The target is a DinB family protein from Bacteroidota.

Target sequence: MSLKTLITNSVDYNVWVTEQLVTWLQSFDEELLYKECLSSFSSIAKTLKHISDTQLYWSAMIRGTAIPSFDYMATEVDIKTEMENLVNEAKLLATYVKENEEGMSETYLIESEWFSSNFPKYEYLQHLIIHTTYHRGQIVTIGHHVKGKKAPMMDYNFWNVMSQQAT

Starting binder sequence: GEKLYEKIKSPKDALDVLDMFDNKLIDIEDILDSNYQEKLFKSIEEAIEEVEDEEEREEFLKKYKKFRKRAMEAMILFR

Co-folded model of the target and the binder:
């Protein structure tokens, strides 16, 4: 069984799909990225901010670095900064995971006021990937609602097929 | 009707909400709703602006910042 292959594919896909998402969003008139609509978060910008913050948190947790100091009083989204942070963090996480594959099977205790969990790090990676995918779907839907350009193909299986052909 | 942000009519009401949160008396599903959370933040901020005594307002603001941080961290962890 190739847990290493699954983990490596997961983080490499995350980099690729993040770049697809950001490139697509950069094609929008910027005002559309901030347009309010009915969703879990009320715009593409707010949804992207949530994805970025969540990735920063879980990536820091997996990598064993300091949890980011978020500006909880901020009320505006700097979408260009969030796009840069999202891509950079995806790459940083992918580098760490590929350099530390055996460590990804070690259990890591998370204790917070909200829950306690003690799972292998690859479970927290799985959470990050699934969570980002969930909200990326919301961004695609909002993109249609605000009449943005058609979203690119972002399927994991499509990426995986392309990656196997390249090797 | 029963939304906490609609019940905040005074600084005392807002402080009661902060105390409810500290004591785990608020439904977490409400806190995890981004639109609800934003309206709750706005209602509390408006109540803070009504506090006339500056030292009291600063203490209120400290409690609010702590609440805001914890509510937004819950969003990062669960949503």
């Amino acid at each position: 069984m190739s847990l290493k292959t699954l983990i490596t594919n997961s983080v490499d896909y995350n980099v690729w799909v993040t770049e697809q998402l950001v490139t697509w969003l950069q094609s929008f008139d910027e005002e559309l990225l901030y347009k309010e609509c009915l969703s879990s978060f009320s715009s593409i910008a707010k949804t992207l901010k949530h994805i970025s913050d969540t990735q920063l948190y879980w990536s820091a947790m997996i990598r064993g670095t300091a949890i980011p100091s978020f500006d909880y009083m901020a009320t505006e989204v700097d979408i260009k900064t969030e796009m840069e942070n999202l891509v950079n963090e995806a790459k940083l996480l992918a580098t760490y995971v590929k350099e530390n594959e055996e460590g990804m099977s070690e259990t890591y205790l998370i204790e917070s006021e909200w829950f306690s969990s003690n799972f292998p790090k690859y479970e927290y990676l799985q959470h990050l990937i699934i969570h980002t995918t969930y909200h990326r779907g919301q961004i695609v839907t909002i993109g249609h609602h605000v009449k943005g350009k058609k979203a690119p193909m972002m399927d994991y299986n499509f990426w995986n097929v392309m990656s196997q052909q390249a090797t | 009707g029963e939304k906490l942000y609609e019940k905040i009519k005074s600084p005392k009401d807002a402080l009661d909400v902060l105390d409810m949160f500290d004591n785990k008396l608020i439904d977490i599903e409400d806190i995890l709703d981004s639109n609800y959370q934003e309206k709750l933040f706005k209602s509390i901020e408006e109540a803070i602006e009504e506090v006339e005594d500056e030292e009291e307002r600063e203490e209120f603001l400290k409690k609010y910042k702590k609440f805001r941080k914890r509510a937004m961290e819950a969003m990062i962890l669960f949503r």

All structures and outcomes described here come from computed predictions, not from measurements.

The model suggests that Arg79→Gln leaves affinity for the target about where it was. Position 79 is the binder's last residue, just beyond helix 3. Glutamine gives up arginine's hydrogen bond to the target's Ser40 but keeps the backbone hydrogen bonds to target His50, His131 and His135. The backbone therefore seems to do the anchoring here. A tie is not carried forward, so the starting design remains the parent sequence, the best so far and the basis for the next candidate.

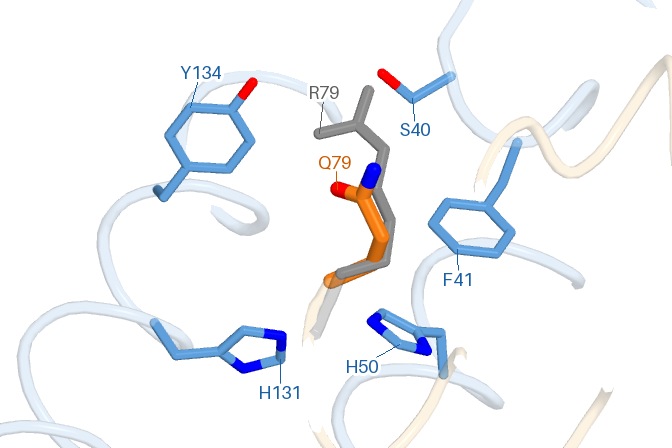
Arg79→Gln beside target Ser40, Phe41, His50, His131 and Tyr134, with the old side chain gray, the new one orange and the target's residues blue. Here and below, any dashes link polar atoms that lie close in one sampled model; a bond that most other predictions lack is treated as absent in the text.

Swapping in Phe21→Glu + Ser34→Asp is predicted to make a weaker binder. In helix 1, Phe21 rests against the target's Trp114, and glutamate loses that contact. In helix 2, Asp34 still meets target Phe41, as serine did. Both mutations put a charge where the binder faced an aromatic ring, a plausible cost, although their effects cannot be separated. Neither is kept.

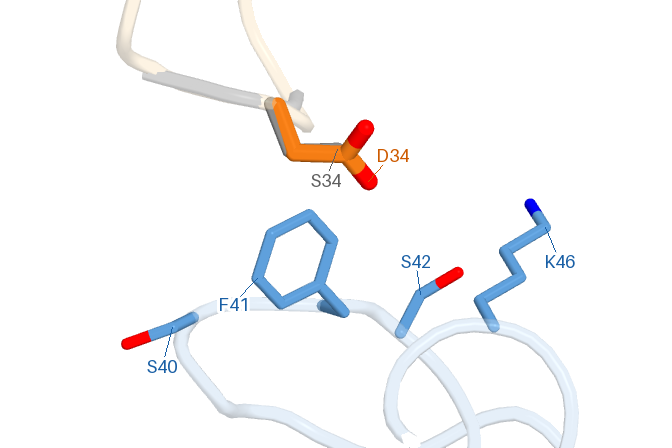
Ser34→Asp with target Ser40, Phe41, Ser42 and Lys46.

According to the prediction, the Ser34→Leu + Leu77→Ile candidate binds worse than the parent sequence. Leu34 still touches target Phe41, and Ile77, in helix 3, retains leucine's contacts with target Tyr57, Trp114 and Phe115. The unchanged contacts do not explain the loss. Extra bulk at 34 or branching near the backbone at 77 may fit less well, and the pair is dropped.

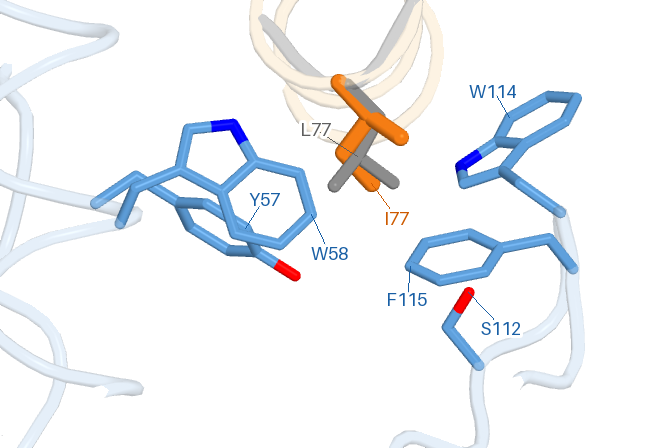
Leu77→Ile among target Tyr57, Trp58, Ser112, Trp114 and Phe115.

Introduced together, Met72→His + Met75→His are a predicted setback for binding. Both lie in helix 3. His72 extends methionine's contact with target Tyr72 to target Asp53 and Phe70, while His75 stays against target Phe41. Elsewhere, binder Glu73 loses its hold on target Tyr72, and binder Arg68 its hydrogen bond to the backbone of target Ala74. Polar imidazoles may be poor substitutes for methionine on these aromatic surfaces. The parent sequence stands.

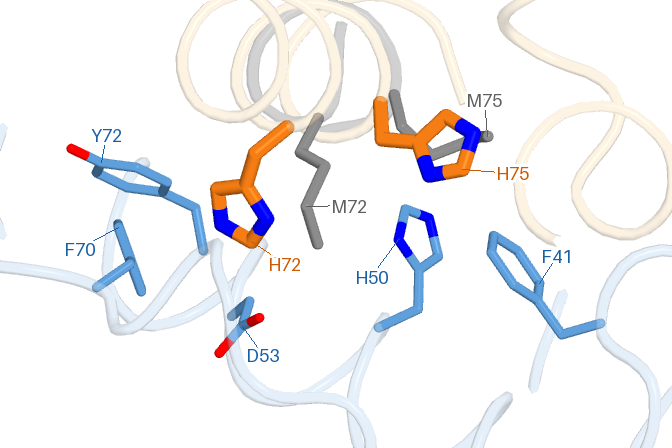
Met72→His + Met75→His with target Phe41, His50, Asp53, Phe70 and Tyr72.

My read of the prediction for Glu38→Ala + Arg70→Lys is a probable loss in affinity. Alanine removes the salt bridge from helix 2 to the target's Lys46. In helix 3, Lys70 preserves arginine's salt bridge to target Glu113 and also lies against that residue. The missing charge pair at 38 is the likelier cause, though it is not tested alone. Both mutations are discarded.

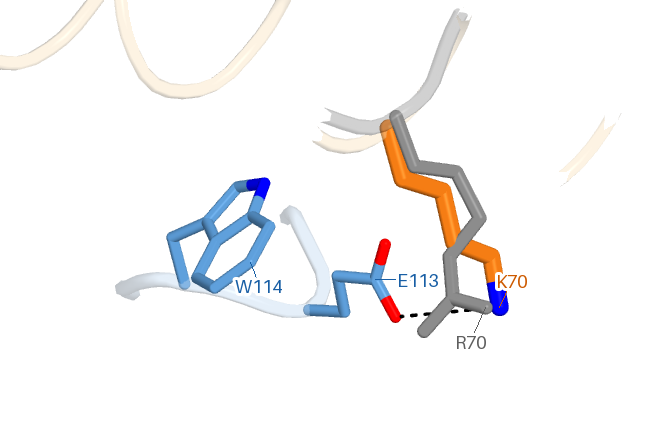
Arg70→Lys beside target Glu113 and Trp114.

The computed verdict on Met72→Phe is improved binding. Where methionine reached only the target's Tyr72, the phenyl ring also meets target Asp53 and Phe70. Binder Asn35 gains a hydrogen bond to the backbone of target Ser39, and binder Leu77 reaches target Trp58, although Glu73 and Arg68 lose the same contacts as in the histidine candidate. Histidine touched the same target residues, so the ring's nonpolar character may matter, with the caveat that His72 came with a second mutation. Phe72 enters the parent sequence.

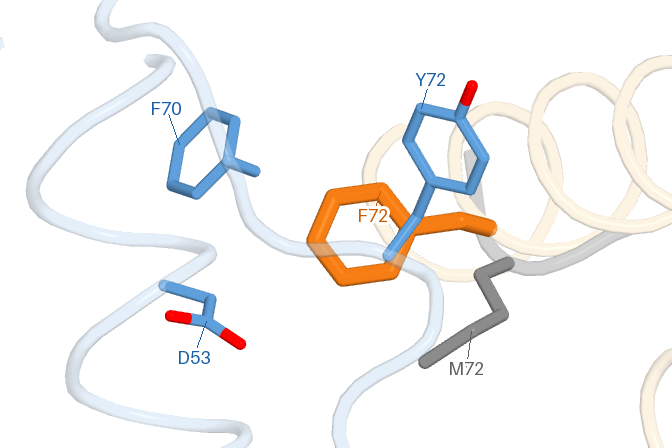
Met72→Phe with target Asp53, Phe70 and Tyr72.

The model suggests that Lys24→Ser + Arg79→Glu raises affinity for the target. Lys24, in a binder loop, only grazes target Glu113, and serine makes no lasting contact. Glu79 keeps backbone hydrogen bonds to target His131 and His135, but those to His50 and Ser40 lapse. Meanwhile, binder Glu73 replaces Phe21 against target Trp114. These shifts do not clearly explain the gain, though an acidic end may suit the histidine cluster. Both mutations are carried forward.

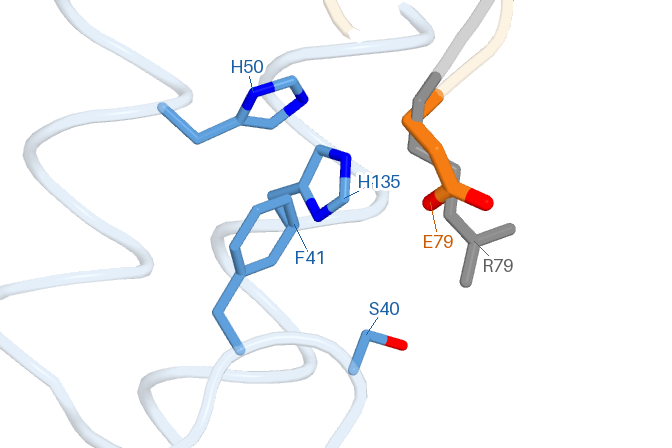
Arg79→Glu near target Ser40, Phe41, His50 and His135.

Swapping in Ser34→Ala + Glu73→Leu is expected to give a stronger binder. Alanine keeps the contact with target Phe41 while shedding a hydroxyl. Leu73, in helix 3, touches target Tyr57 as well as the Trp114 that glutamate reached. Binder Ile26 also takes over from Ile28 at Trp114, and Ile76 gains contact with target Phe70. Both mutations remove polar groups beside aromatic rings, which probably makes burial cheaper. The pair joins the parent sequence.

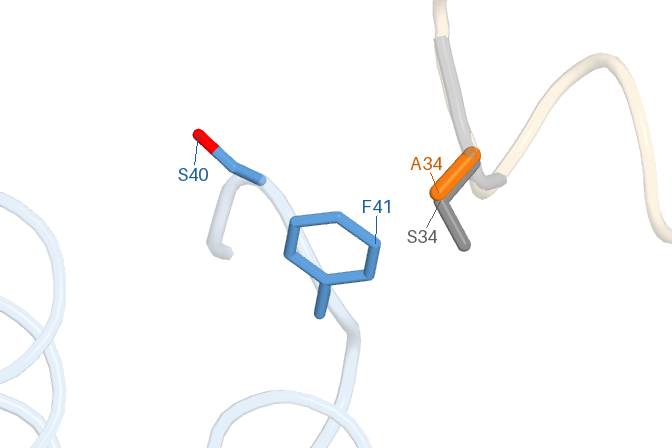
Ser34→Ala beside target Ser40 and Phe41.

According to the prediction, Leu73→Glu + Glu79→Gln binds far worse than the parent sequence. Glu73 keeps target Trp114 but loses Tyr57, and the contacts just gained by binder Ile26 and Ile76 disappear. Gln79 makes the same backbone hydrogen bonds as Glu79, which in the current parent again include target His50. Returning a charge to the aromatic patch is a likely cost, and removing the acid at 79 may add to it. Neither mutation is retained.

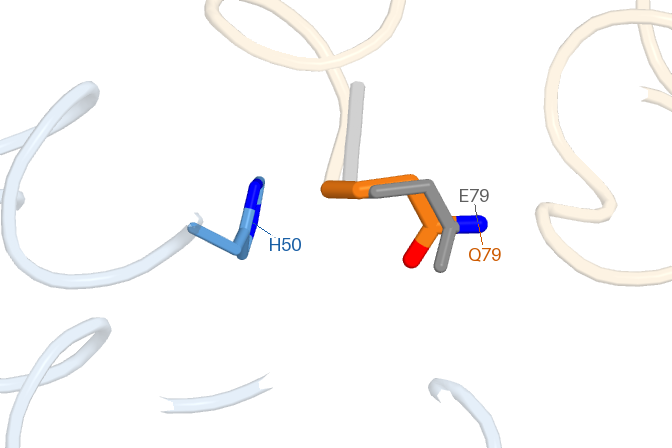
Glu79→Gln next to target His50.

On its own, Asn35→Asp is a predicted setback for binding. Asn35, in helix 2, hydrogen-bonds to the backbone of the target's Ser39, whereas aspartate finds no stable partner. The two are nearly the same shape, but only asparagine's side chain can donate a hydrogen bond, which may be what this target loop requires. Asn35 stays.

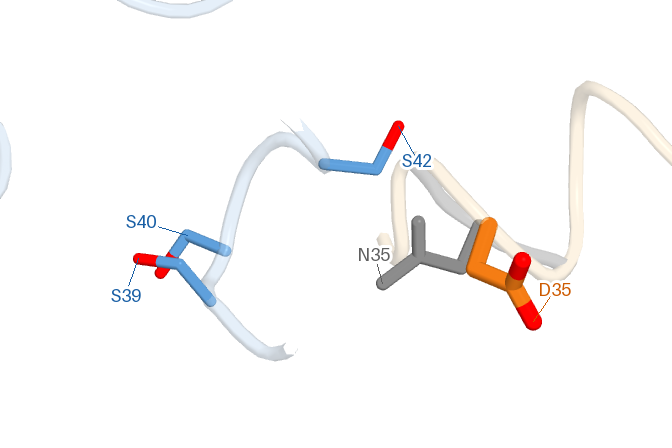
Asn35→Asp near target Ser39, Ser40 and Ser42.

For Asn35→Asp + Ile76→Phe, I read the prediction as a large loss in affinity. Asp35 again loses target Ser39 and merely brushes Ser40. Phe76, in helix 3, keeps isoleucine's contacts with target Asp53, Thr54, Tyr57 and Phe70 and adds a backbone hydrogen bond with Trp58, but binder Phe72 loses target Asp53. Since Asp35 alone costs less, the larger ring probably does further harm, perhaps by crowding its neighbor. The candidate is set aside.

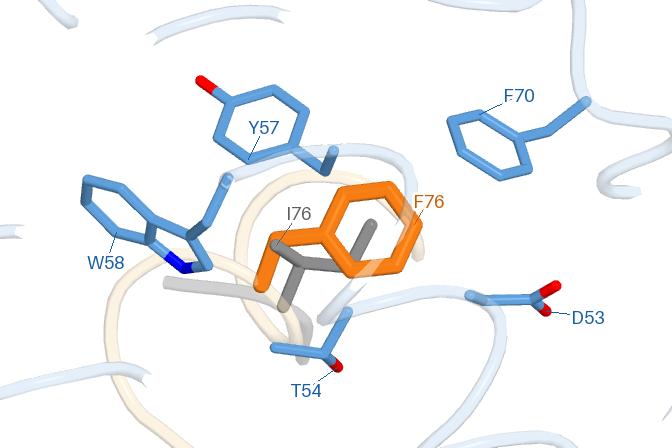
Ile76→Phe among target Asp53, Thr54, Tyr57, Trp58 and Phe70.

For Glu38→Gln + Ala74→Val, the computed verdict is much weaker binding. Glutamine has glutamate's size without its charge, and the salt bridge to target Lys46 vanishes. Val74, in helix 3, touches target Trp114 as alanine did, but is bulkier and less suited to a helix. Either mutation could account for the drop, and neither is kept.

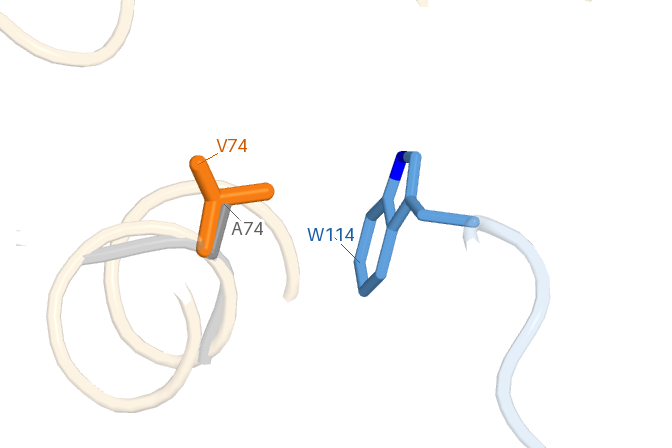
Ala74→Val against target Trp114.

The model suggests that Lys69→Arg leaves affinity essentially unchanged. At this helix 3 position, both side chains lie against the target's Tyr72. Each offers a long hydrocarbon stem with a positive tip, so the two appear interchangeable. The parent sequence keeps Lys69.

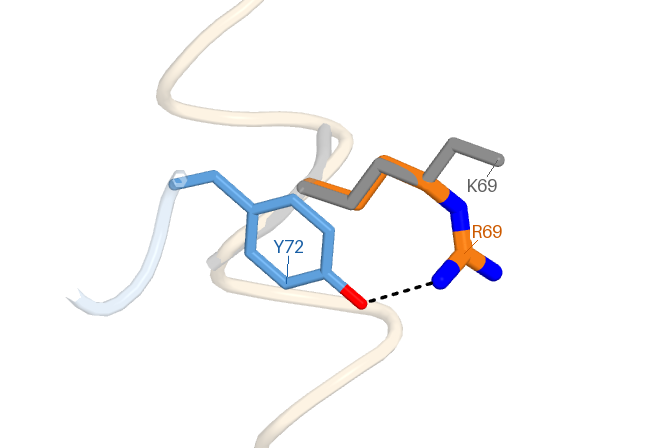
Lys69→Arg beside target Tyr72.

Swapping in Leu73→Ile is predicted to give a roughly equal binder. Leucine sits against target Tyr57 and Trp114, while isoleucine only skims target Tyr72 and Trp114. That looser contact costs nothing evident, which suggests that being nonpolar, or simply uncharged, matters more here than reaching Tyr57. Leu73 remains.

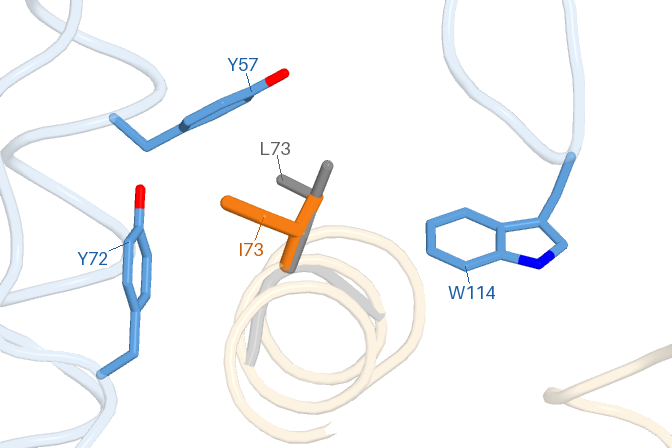
Leu73→Ile with target Tyr57, Tyr72 and Trp114.

According to the prediction, Glu38→Trp + Arg68→Leu binds much worse than the parent sequence. Trp38 trades the salt bridge with target Lys46 for a contact with target Thr75. Leu68, in helix 3, still touches target Tyr72 and Met73 but cannot make arginine's hydrogen bond to the Tyr72 backbone. Binder Lys65 also loses target Met73. Hydrophobic bulk apparently fails to replace these polar links, and the pair is dropped.

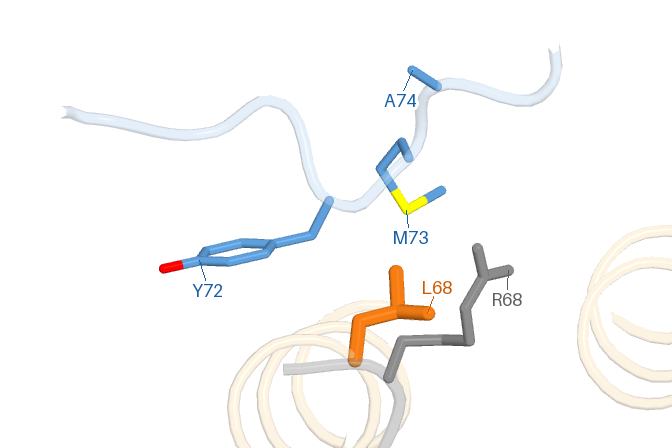
Arg68→Leu with target Tyr72, Met73 and Ala74.

Introduced into this binder, Leu25→Thr + Ala74→Tyr is a modelled setback for binding. Leu25, in a loop, leans on the target's Trp114, and the shorter, more polar threonine loses it. Tyr74 keeps alanine's contact with that tryptophan without gaining another partner, while binder Ile28 replaces Ile26 there. Lost nonpolar cover, crowding at 74, or both may be responsible. The parent sequence is unchanged.

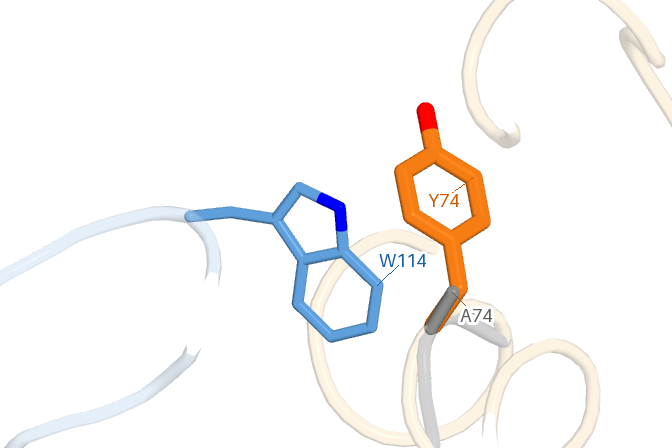
Ala74→Tyr beside target Trp114.

My read of the prediction for Ile26→Phe is probably weaker binding. Both side chains touch target Trp114 from the binder's loop, so the contacts offer no explanation. A flat, larger ring may simply fit this spot less well than isoleucine. The mutation is not kept.

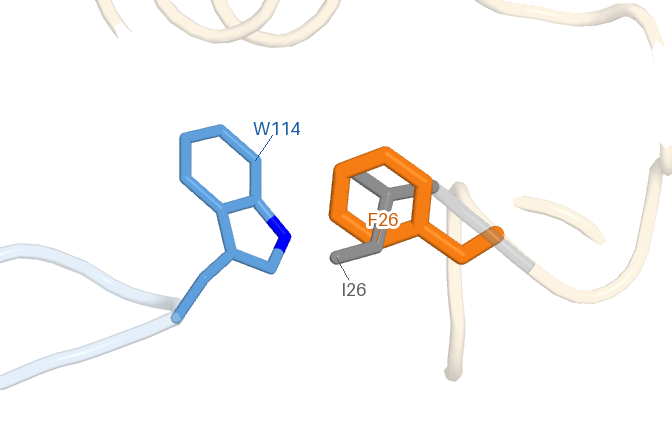
Ile26→Phe against target Trp114.

The best design overall carries Lys24→Ser + Ser34→Ala + Met72→Phe + Glu73→Leu + Arg79→Glu. It is predicted to bind far better than the starting design, and its modelled interface is a confident one.

Final binder sequence: GEKLYEKIKSPKDALDVLDMFDNSLIDIEDILDANYQEKLFKSIEEAIEEVEDEEEREEFLKKYKKFRKRAFLAMILFE

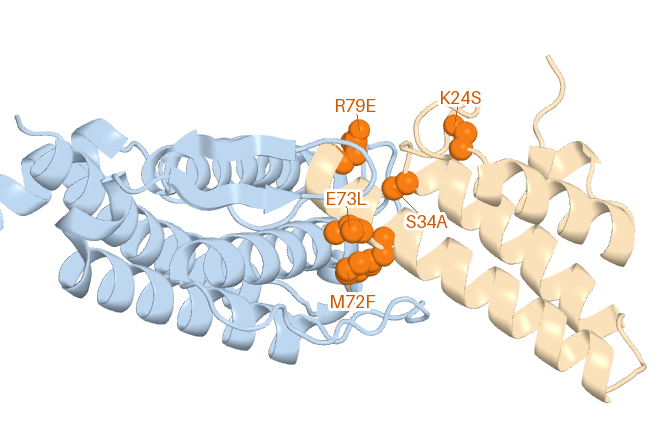
The final complex, with the target pale blue, the binder pale orange and the side chains that differ from the start shown as orange spheres.

The predictions favor a binder whose helix 3 presents a well-fitted nonpolar face to the target's aromatic residues. Binder position 72 suits phenylalanine, against target Phe70 and Tyr72, and position 73 takes leucine or isoleucine. Ile76 and Leu77 lie against target Tyr57, while Leu25, Ile26, Ala74, Leu77 and Phe78 surround target Trp114. A small Ala34 and Met75 cover target Phe41.

Around this core, the favored design keeps specific polar links from binder to target: Asn35 to the Ser39 backbone, Glu38 to Lys46, Arg68 to the Tyr72 backbone and Arg70 to Glu113. The backbone of Glu79 engages the target's histidine cluster, and position 69 accepts lysine or arginine.

The predictions argue against aspartate at binder position 35 and phenylalanine at 26. Less directly, because these mutations came in pairs, they discourage removing the acid at 38, placing a charge at 34 or 73, and enlarging 74 or 76. On this target, modelled binding seems to depend more on fit and matching polarity than on added bulk.